The target is a HigB family toxin of a type II toxin-antitoxin system from Verrucomicrobiota: MRIITRKFLEAAKRTHAKARAPLDHWFRITRAAQWRDFNQTRKTFAHADQVTAKSGRIVTVFNITNDFRLITAIHYNRQEVFTMRFLTHAEYSKNTWIASL

The starting design is a helical minibinder of 88 residues: LREEIRELLEEAEELWEEIVELAKELGELNRRIGRQYFNDGQFAIDLARELAGSDDDLEQNKKNIEEIVQVMKEMIRDIKRLIRELRQ

The two are predicted to dock like this:
């Protein structure tokens, strides 16, 4: 999968040392992956979840440890993953990010 | 550097306008695929706008927006090809 862009990953690694190794792992696996649908994504990351944003757009949420969530948009027909948000579990649970997507 | 980022965002905005029109045309031929390309284009331009407004690392932001512009050009080529194929 082509990852667009690493901005939120680099910011997260600067802010949260505990997220560094898990985000590097997620990046390596995802870059090498060729997911054709969400079922294949979930076979790779069993806790991945799909959420419908307020706009009606579908996003895929990855657990980065129990403490963090990475919000992405996956376009399987183009083999692309957009990194949209990196949130603590507390920020994710407030659901304010749904309205901005 | 800031001027280059503004120019890149302006290019991305022009490409977004073209993607909107092409994705609508594609959607008349295949609703699911047209919607997917519209959403893909929307995520791309939203990310480009966010990067262009950031002062964190201007050189990295420029490189990231350049990548987004290239992706948007690829989307346009793909949509045009699909429209031709579906009309045959």
């Amino acid at each position: 999968m082509r990852i667009i862009t690493r901005k939120f990953l680099e910011a997260a690694k600067r802010t949260h040392a505990k997220a560094r190794a898990p985000l590097d792992h997620w990046f390596r696996i995802t870059r090498a992956a060729q997911w054709r649908d969400f079922n294949q994504t979930r076979k790779t990351f069993a806790h991945a979840d799909q959420v419908t944003a307020k706009s009606g757009r579908i996003v895929t949420v990855f657990n980065i440890t129990n403490d963090f969530r990475l919000i992405t948009a996956i376009h399987y027909n183009r083999q692309e993953v957009f990194t949209m948000r990196f949130l603590t579990h507390a920020e994710y649970s407030k659901n304010t990010w749904i309205a901005s997507l | 550097l800031r001027e280059e980022i503004r120019e890149l965002l302006e290019e991305a905005e022009e490409l977004w306008e073209e993607i909107v029109e092409l994705a609508k045309e594609l959607g008349e031929l295949n609703r699911r695929i047209g919607r997917q390309y519209f959403n893909d284009g929307q995520f791309a331009i939203d990310l480009a706008r966010e990067l262009a407004g950031s002062d964190d690392d201007l050189e990295q932001n420029k490189k990231n927006i350049e990548e987004i512009v290239q992706v948007m050009k690829e989307m346009i080529r793909d949509i045009k090809r699909l429209i031709r194929e579906l009309r045959q």

The site on the target spans strands carrying R2, I4, R57, A73, H75, F82, M84 and R85, a helix carrying K7, F8 and R14, and the loop residues T5, N77 and R78. The binder faces it with its second and third helices. All structures and effects on binding here are computed, and none has been tested by experiment. Each variant is compared with the reference, the best design up to that point.

## Position 37

What does Y37W do in the binder's second helix? Predicted binding is essentially unchanged. The tyrosine only grazes target R78, whereas the larger tryptophan rests against both R78 and H75. The added contact brings no clear benefit, and the starting design remains the reference.

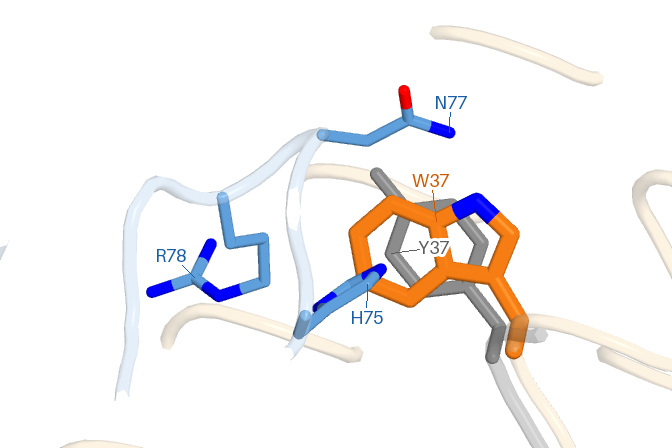
Y37W is shown near target H75, N77 and R78, with the old side chain in gray, the new one in orange and target residues in blue. Dashes in these pictures mark polar contacts in a single prediction; the discussion ignores those that don't recur across predictions.

## Positions 37 and 39

What if the same substitution is paired with another in that helix, as Y37W/N39F? The prediction is again about level with the reference. Binder N39 originally lies against target R57, but the variant has no reliably modeled pose, so the contacts of both new rings are uncertain. Neither substitution is kept.

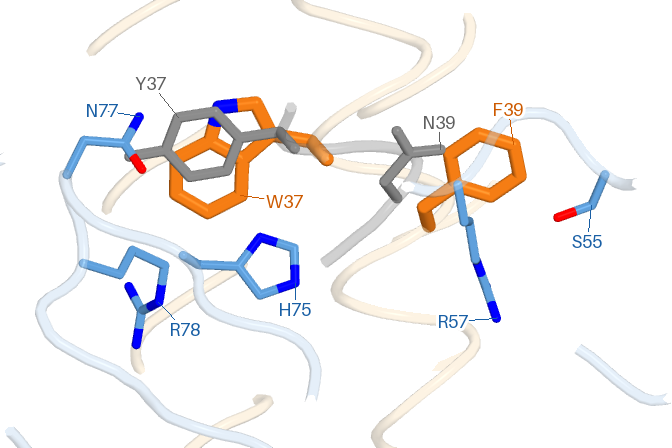
Y37W/N39F is shown with target S55, R57, H75, N77 and R78.

## Positions 37, 43 and 64

How does Y37W/F43D/N64D fare? Predicted binding is greatly improved, and this variant becomes the reference. Binder F43 lies against target R57, A73, F82 and M84. The aspartate replacing it forms a salt bridge with R57 and a hydrogen bond to H75, while still touching A73. In the third helix, binder D64 adds a hydrogen bond to target T5, which the asparagine only touched, and binder W37 leans on target R78.

Binder L47 also reaches target M84, although binder D40 loses its hydrogen bond to target H75 and binder E50 its salt bridge with target R85. Acidic side chains plausibly suit this basic surface, but the variant cannot divide the credit among its substitutions.

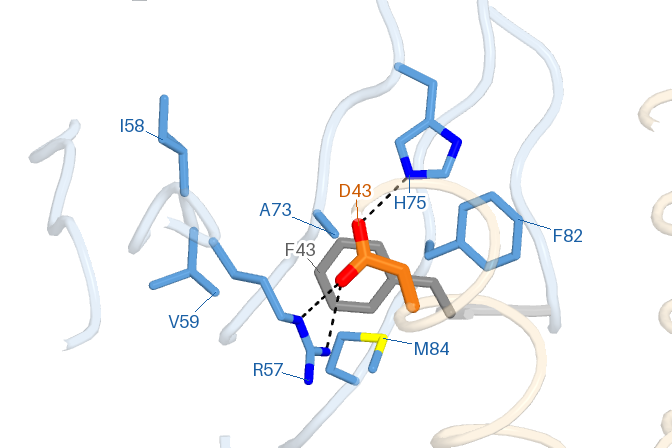
F43D is shown among target R57, I58, V59, A73, H75, F82 and M84.

## Position 42

What happens with Q42R, in the second helix? It is predicted to weaken binding and is dropped. The glutamine rests against target R57. The arginine finds a hydrogen bond to target S55 but brings its positive charge close to R57, and repulsion is a likely cost. Contacts from binder N39 to target R57 and from binder L47 to target M84 also disappear.

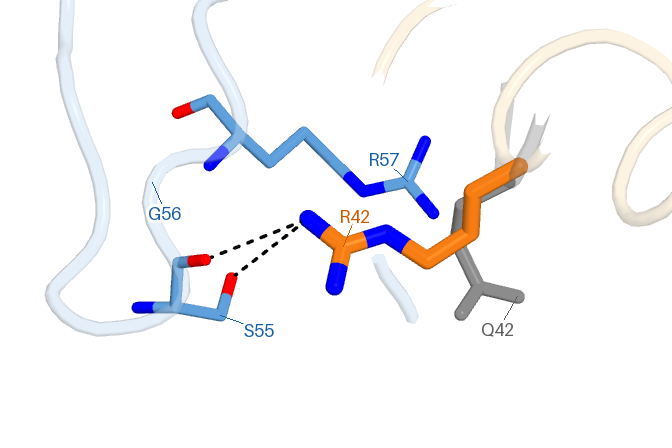
Q42R is shown beside target S55, G56 and R57.

## Position 39

How does N39Y compare, one helical turn earlier? It comes out behind in the prediction, so the reference stands. Like the asparagine, the tyrosine touches target R57, and it adds contact with G56 and a hydrogen bond to the backbone of S55. These gains do not explain the result, a reminder that more contacts need not mean better predicted binding.

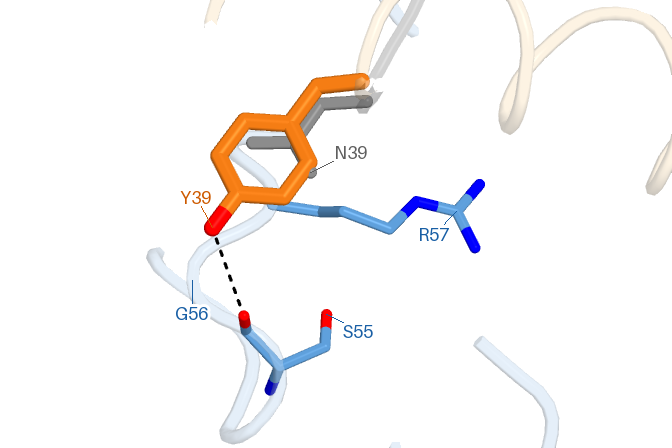
N39Y is shown beside target S55, G56 and R57.

## Positions 2, 42 and 60

What is the effect of R2K/Q42R/Q60E? The combination is expected to reduce affinity and is set aside. Binder positions 2 and 60, in the first and third helices, have no persistent target contact before or after. Binder R42 touches target R57, again placing like charges together, and binder N39 and L47 lose the same contacts as with Q42R alone. That substitution may be enough to account for the result.

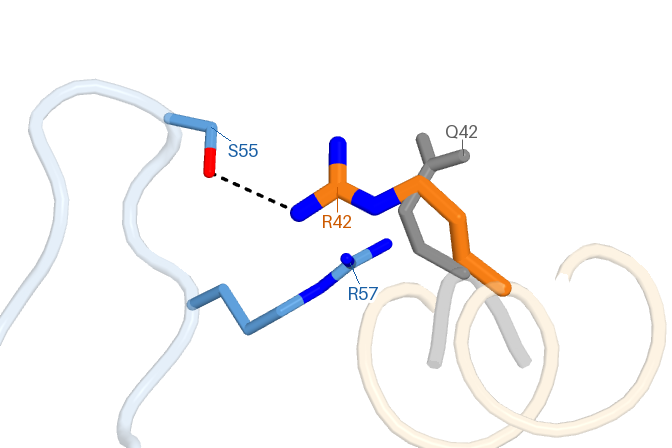
Q42R is shown with target S55 and R57.

## Position 78

What follows from D78G in the third helix? Predicted binding is reduced, and the aspartate stays. Binder D78 forms a salt bridge with target R78, whereas glycine has no side chain and makes no lasting contact. Losing the charge pair is the likely cause, and glycine's tendency to destabilize helices may add to it.

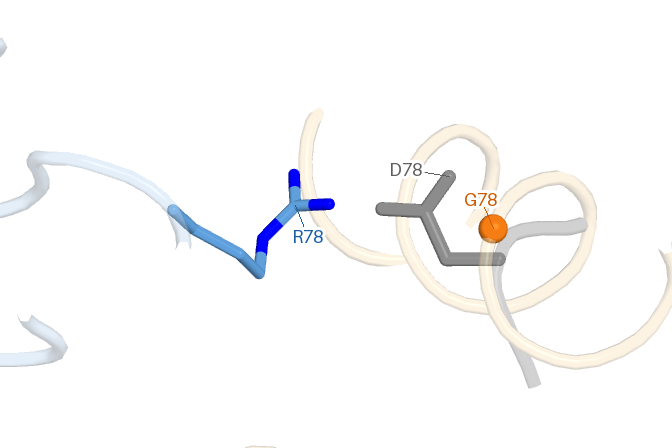
D78G is shown opposite target R78.

## Positions 47 and 74

How does the design respond to L47H/E74D? It falls far behind in the prediction and the pair is discarded. In the reference, binder L47 sits against the nonpolar target residues I4, F8 and M84. Binder E74, in the third helix, forms salt bridges with target R2 and R78, despite lying near target E80.

No dependable pose emerges for the variant. A polar histidine may suit the nonpolar patch poorly, and the shorter aspartate may struggle to reach both arginines, but neither effect is isolated.

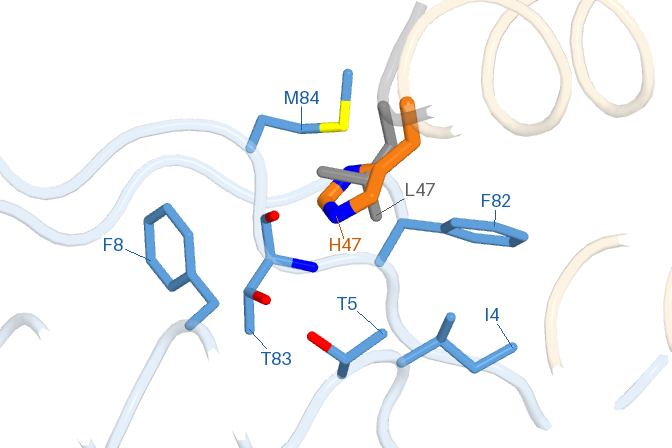
L47H is shown with target I4, T5, F8, F82, T83 and M84.

## Positions 40, 43 and 56

What does D40N/D43F/D56E do? It is predicted to weaken binding sharply, leaving the reference as it is. Binder N40 keeps the aspartate's contact with target H75 and adds hydrogen bonds to H75 and N77. The restored phenylalanine at 43 touches target R57, V59, A73 and M84, but gives up the salt bridge with R57 and the hydrogen bond to H75.

In the binder's loop, D56 has a backbone hydrogen bond with target K7 and a salt bridge with target R14, while E56 merely brushes K7. The losses at either 43 or 56 could be responsible.

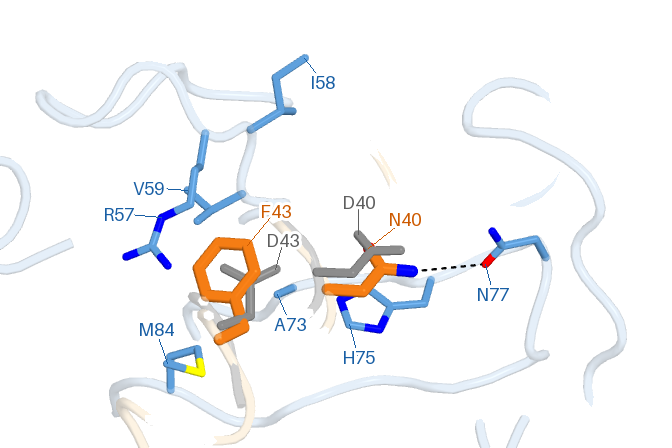
D40N/D43F is shown with target R57, I58, V59, A73, H75, N77 and M84.

## Position 40

What about D40N by itself? Predicted binding is improved, and the variant becomes the reference. The asparagine still lies against target H75 and gains a hydrogen bond to target N77, which binder Q36 now touches too. An amide can donate hydrogen bonds as well as accept them, which may suit this polar spot better than a carboxylate. A substitution that helps alone can thus be hidden in an unfavorable combination.

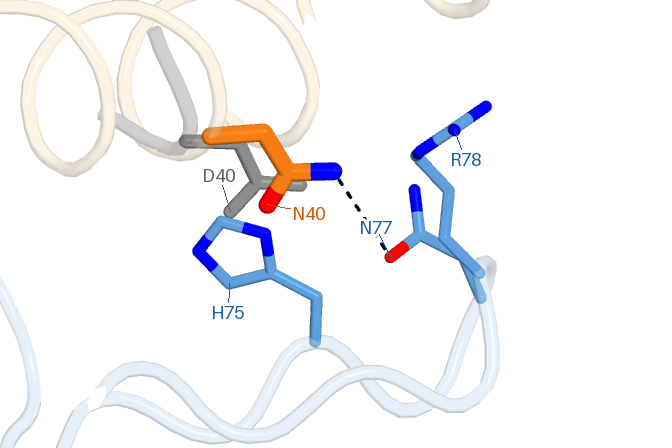
D40N is shown near target H75, N77 and R78.

## Position 43

And what does D43F do alone? It is expected to reduce affinity greatly, so D43 is retained. The ring again touches target R57, V59, A73 and M84, at the price of the salt bridge with R57 and the hydrogen bond to H75. Binder Q42 gains a hydrogen bond to target R57, but binder Q36 and L47 lose contact with target N77 and M84, respectively.

This isolates position 43 as a major contributor. Despite the nonpolar residues nearby, pairing with the target's arginine and histidine appears to matter more than covering the surface with a ring.

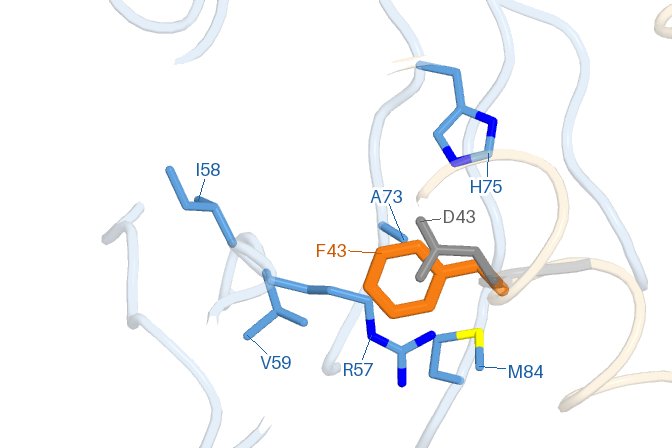
D43F is shown among target R57, I58, V59, A73, H75 and M84.

## Positions 36 and 54

Where does Q36L/S54D leave the design? It comes out ahead in the prediction and takes over as the reference. Binder L36, in the second helix, touches target N77 just as the glutamine did. In the binder's loop, S54 scarcely reaches target K7, while D54 forms a salt bridge with it. Binder D64 also gains a hydrogen bond to the backbone of that lysine. The new charge pair is an appealing explanation, though the leucine may contribute too.

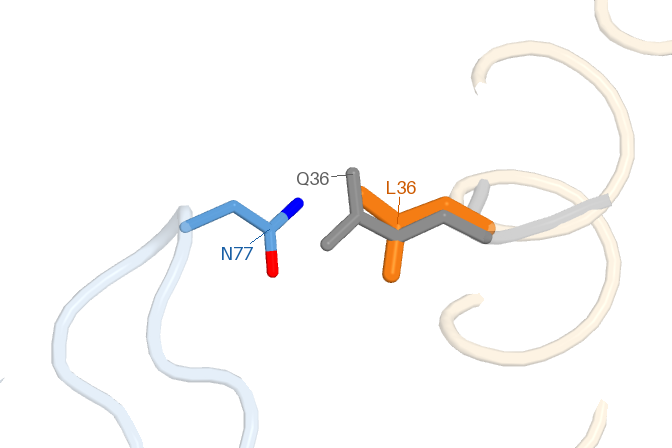
Q36L is shown next to target N77.

## Positions 36, 42 and 57

What comes of L36Q/Q42Y/D57Q? Predicted binding is reduced, and none of the three is kept. Binder Q36 maintains the contact with target N77, and binder Y42 the contact with target R57. In the binder's loop, D57 only skims target K7 and R14, whereas Q57 forms a hydrogen bond to R14.

Binder D64, however, loses its bond to the backbone of target K7. That loss, or removing a negative charge near two basic residues, might matter, but the contacts single out no cause.

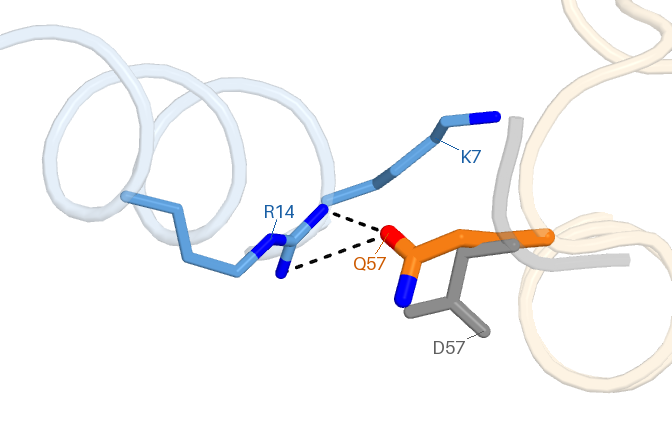
D57Q is shown near target K7 and R14.

## Positions 43 and 64

What happens when D43F/D64N restores two starting residues? Predicted binding is much weaker, and both aspartates stay. Binder F43 once more forfeits the polar bonds to target R57 and H75. Binder N64 still touches target T5 but lacks the aspartate's hydrogen bonds to T5 and the backbone of K7. Since D43F alone already carries a large predicted penalty, the share due to D64N is unknown.

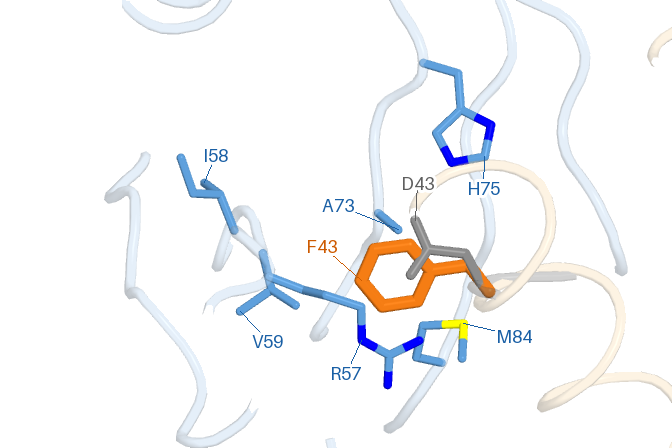
D43F is shown with target R57, I58, V59, A73, H75 and M84.

## Position 64

How does the single substitution D64K perform? It is predicted to weaken binding severely and is not adopted. Lysine keeps contact with target T5 but loses both hydrogen bonds, and binder L47 and V71 lose their contacts with target M84 and I4, respectively. A long, positive side chain cannot accept hydrogen bonds as aspartate does, and is probably unwelcome near target R6 and K7.

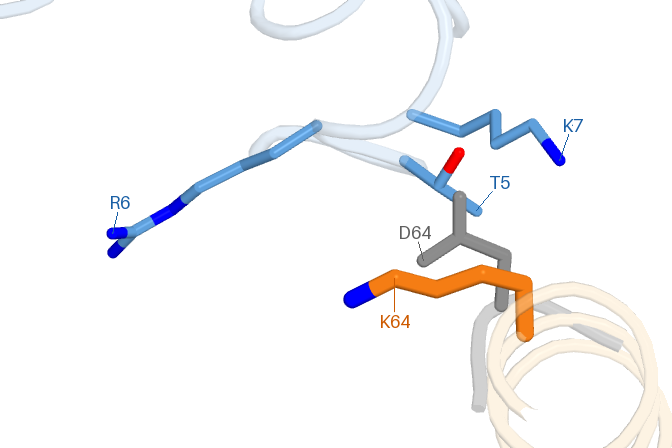
D64K is shown beside target T5, R6 and K7.

## Position 50

What does E50K do in the second helix? Predicted binding is about the same, so the reference is kept. Both side chains rest against target F8, and the lysine also touches target R85 despite their like charges. The glutamate has no salt bridge to lose in this reference, which may explain why reversing its charge is tolerated.

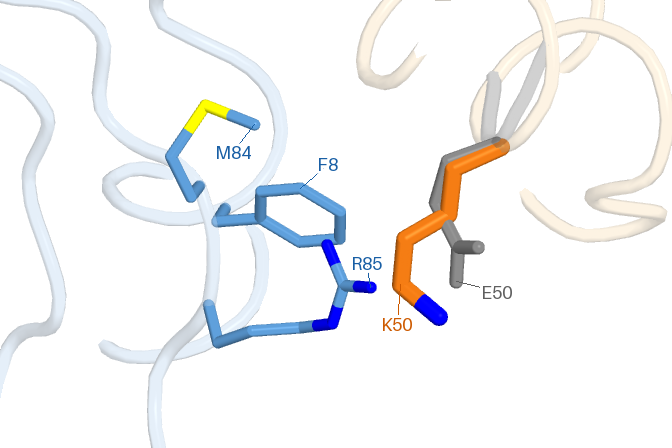
E50K is shown near target F8, M84 and R85.

## The resulting design

The best design overall carries Q36L/Y37W/D40N/F43D/S54D/N64D: LREEIRELLEEAEELWEEIVELAKELGELNRRIGRLWFNNGQDAIDLARELAGDDDDLEQNKKDIEEIVQVMKEMIRDIKRLIRELRQ

It comes out far ahead of the starting design in the prediction, and its interface is modeled with confidence.

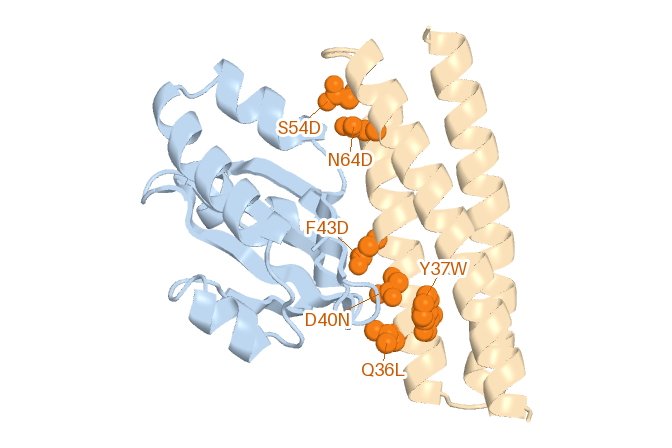
The final complex is shown with the target in pale blue, the binder in pale orange and the side chains that differ from the start as orange spheres.

## What this target wants

The predictions favor acidic side chains placed where they have specific partners. The best supported are binder D43, paired with target R57 and H75, and binder D64, hydrogen-bonded to target T5 and the backbone of K7, followed by binder D78 opposite target R78. At binder position 40, a neutral asparagine reaching target N77 is preferred to aspartate.

Other features of the modeled interface are not tested singly. Binder D54 and D56 pair with target K7, and D56 also with R14. Binder D46 pairs with target R57, and binder E67 and E74 with target R2. Nonpolar contact comes from binder L47 against target F8 and M84, and from binder A44 and V71 against target F82 and I4, respectively.

The predictions argue against phenylalanine at binder position 43, lysine at 64, arginine at 42, tyrosine at 39, glycine at 78 and the pair L47H/E74D. Positions 37 and 50 appear tolerant of the substitutions tried. Overall, well-placed charge pairs and hydrogen bonds around a small nonpolar patch are favored over added bulk.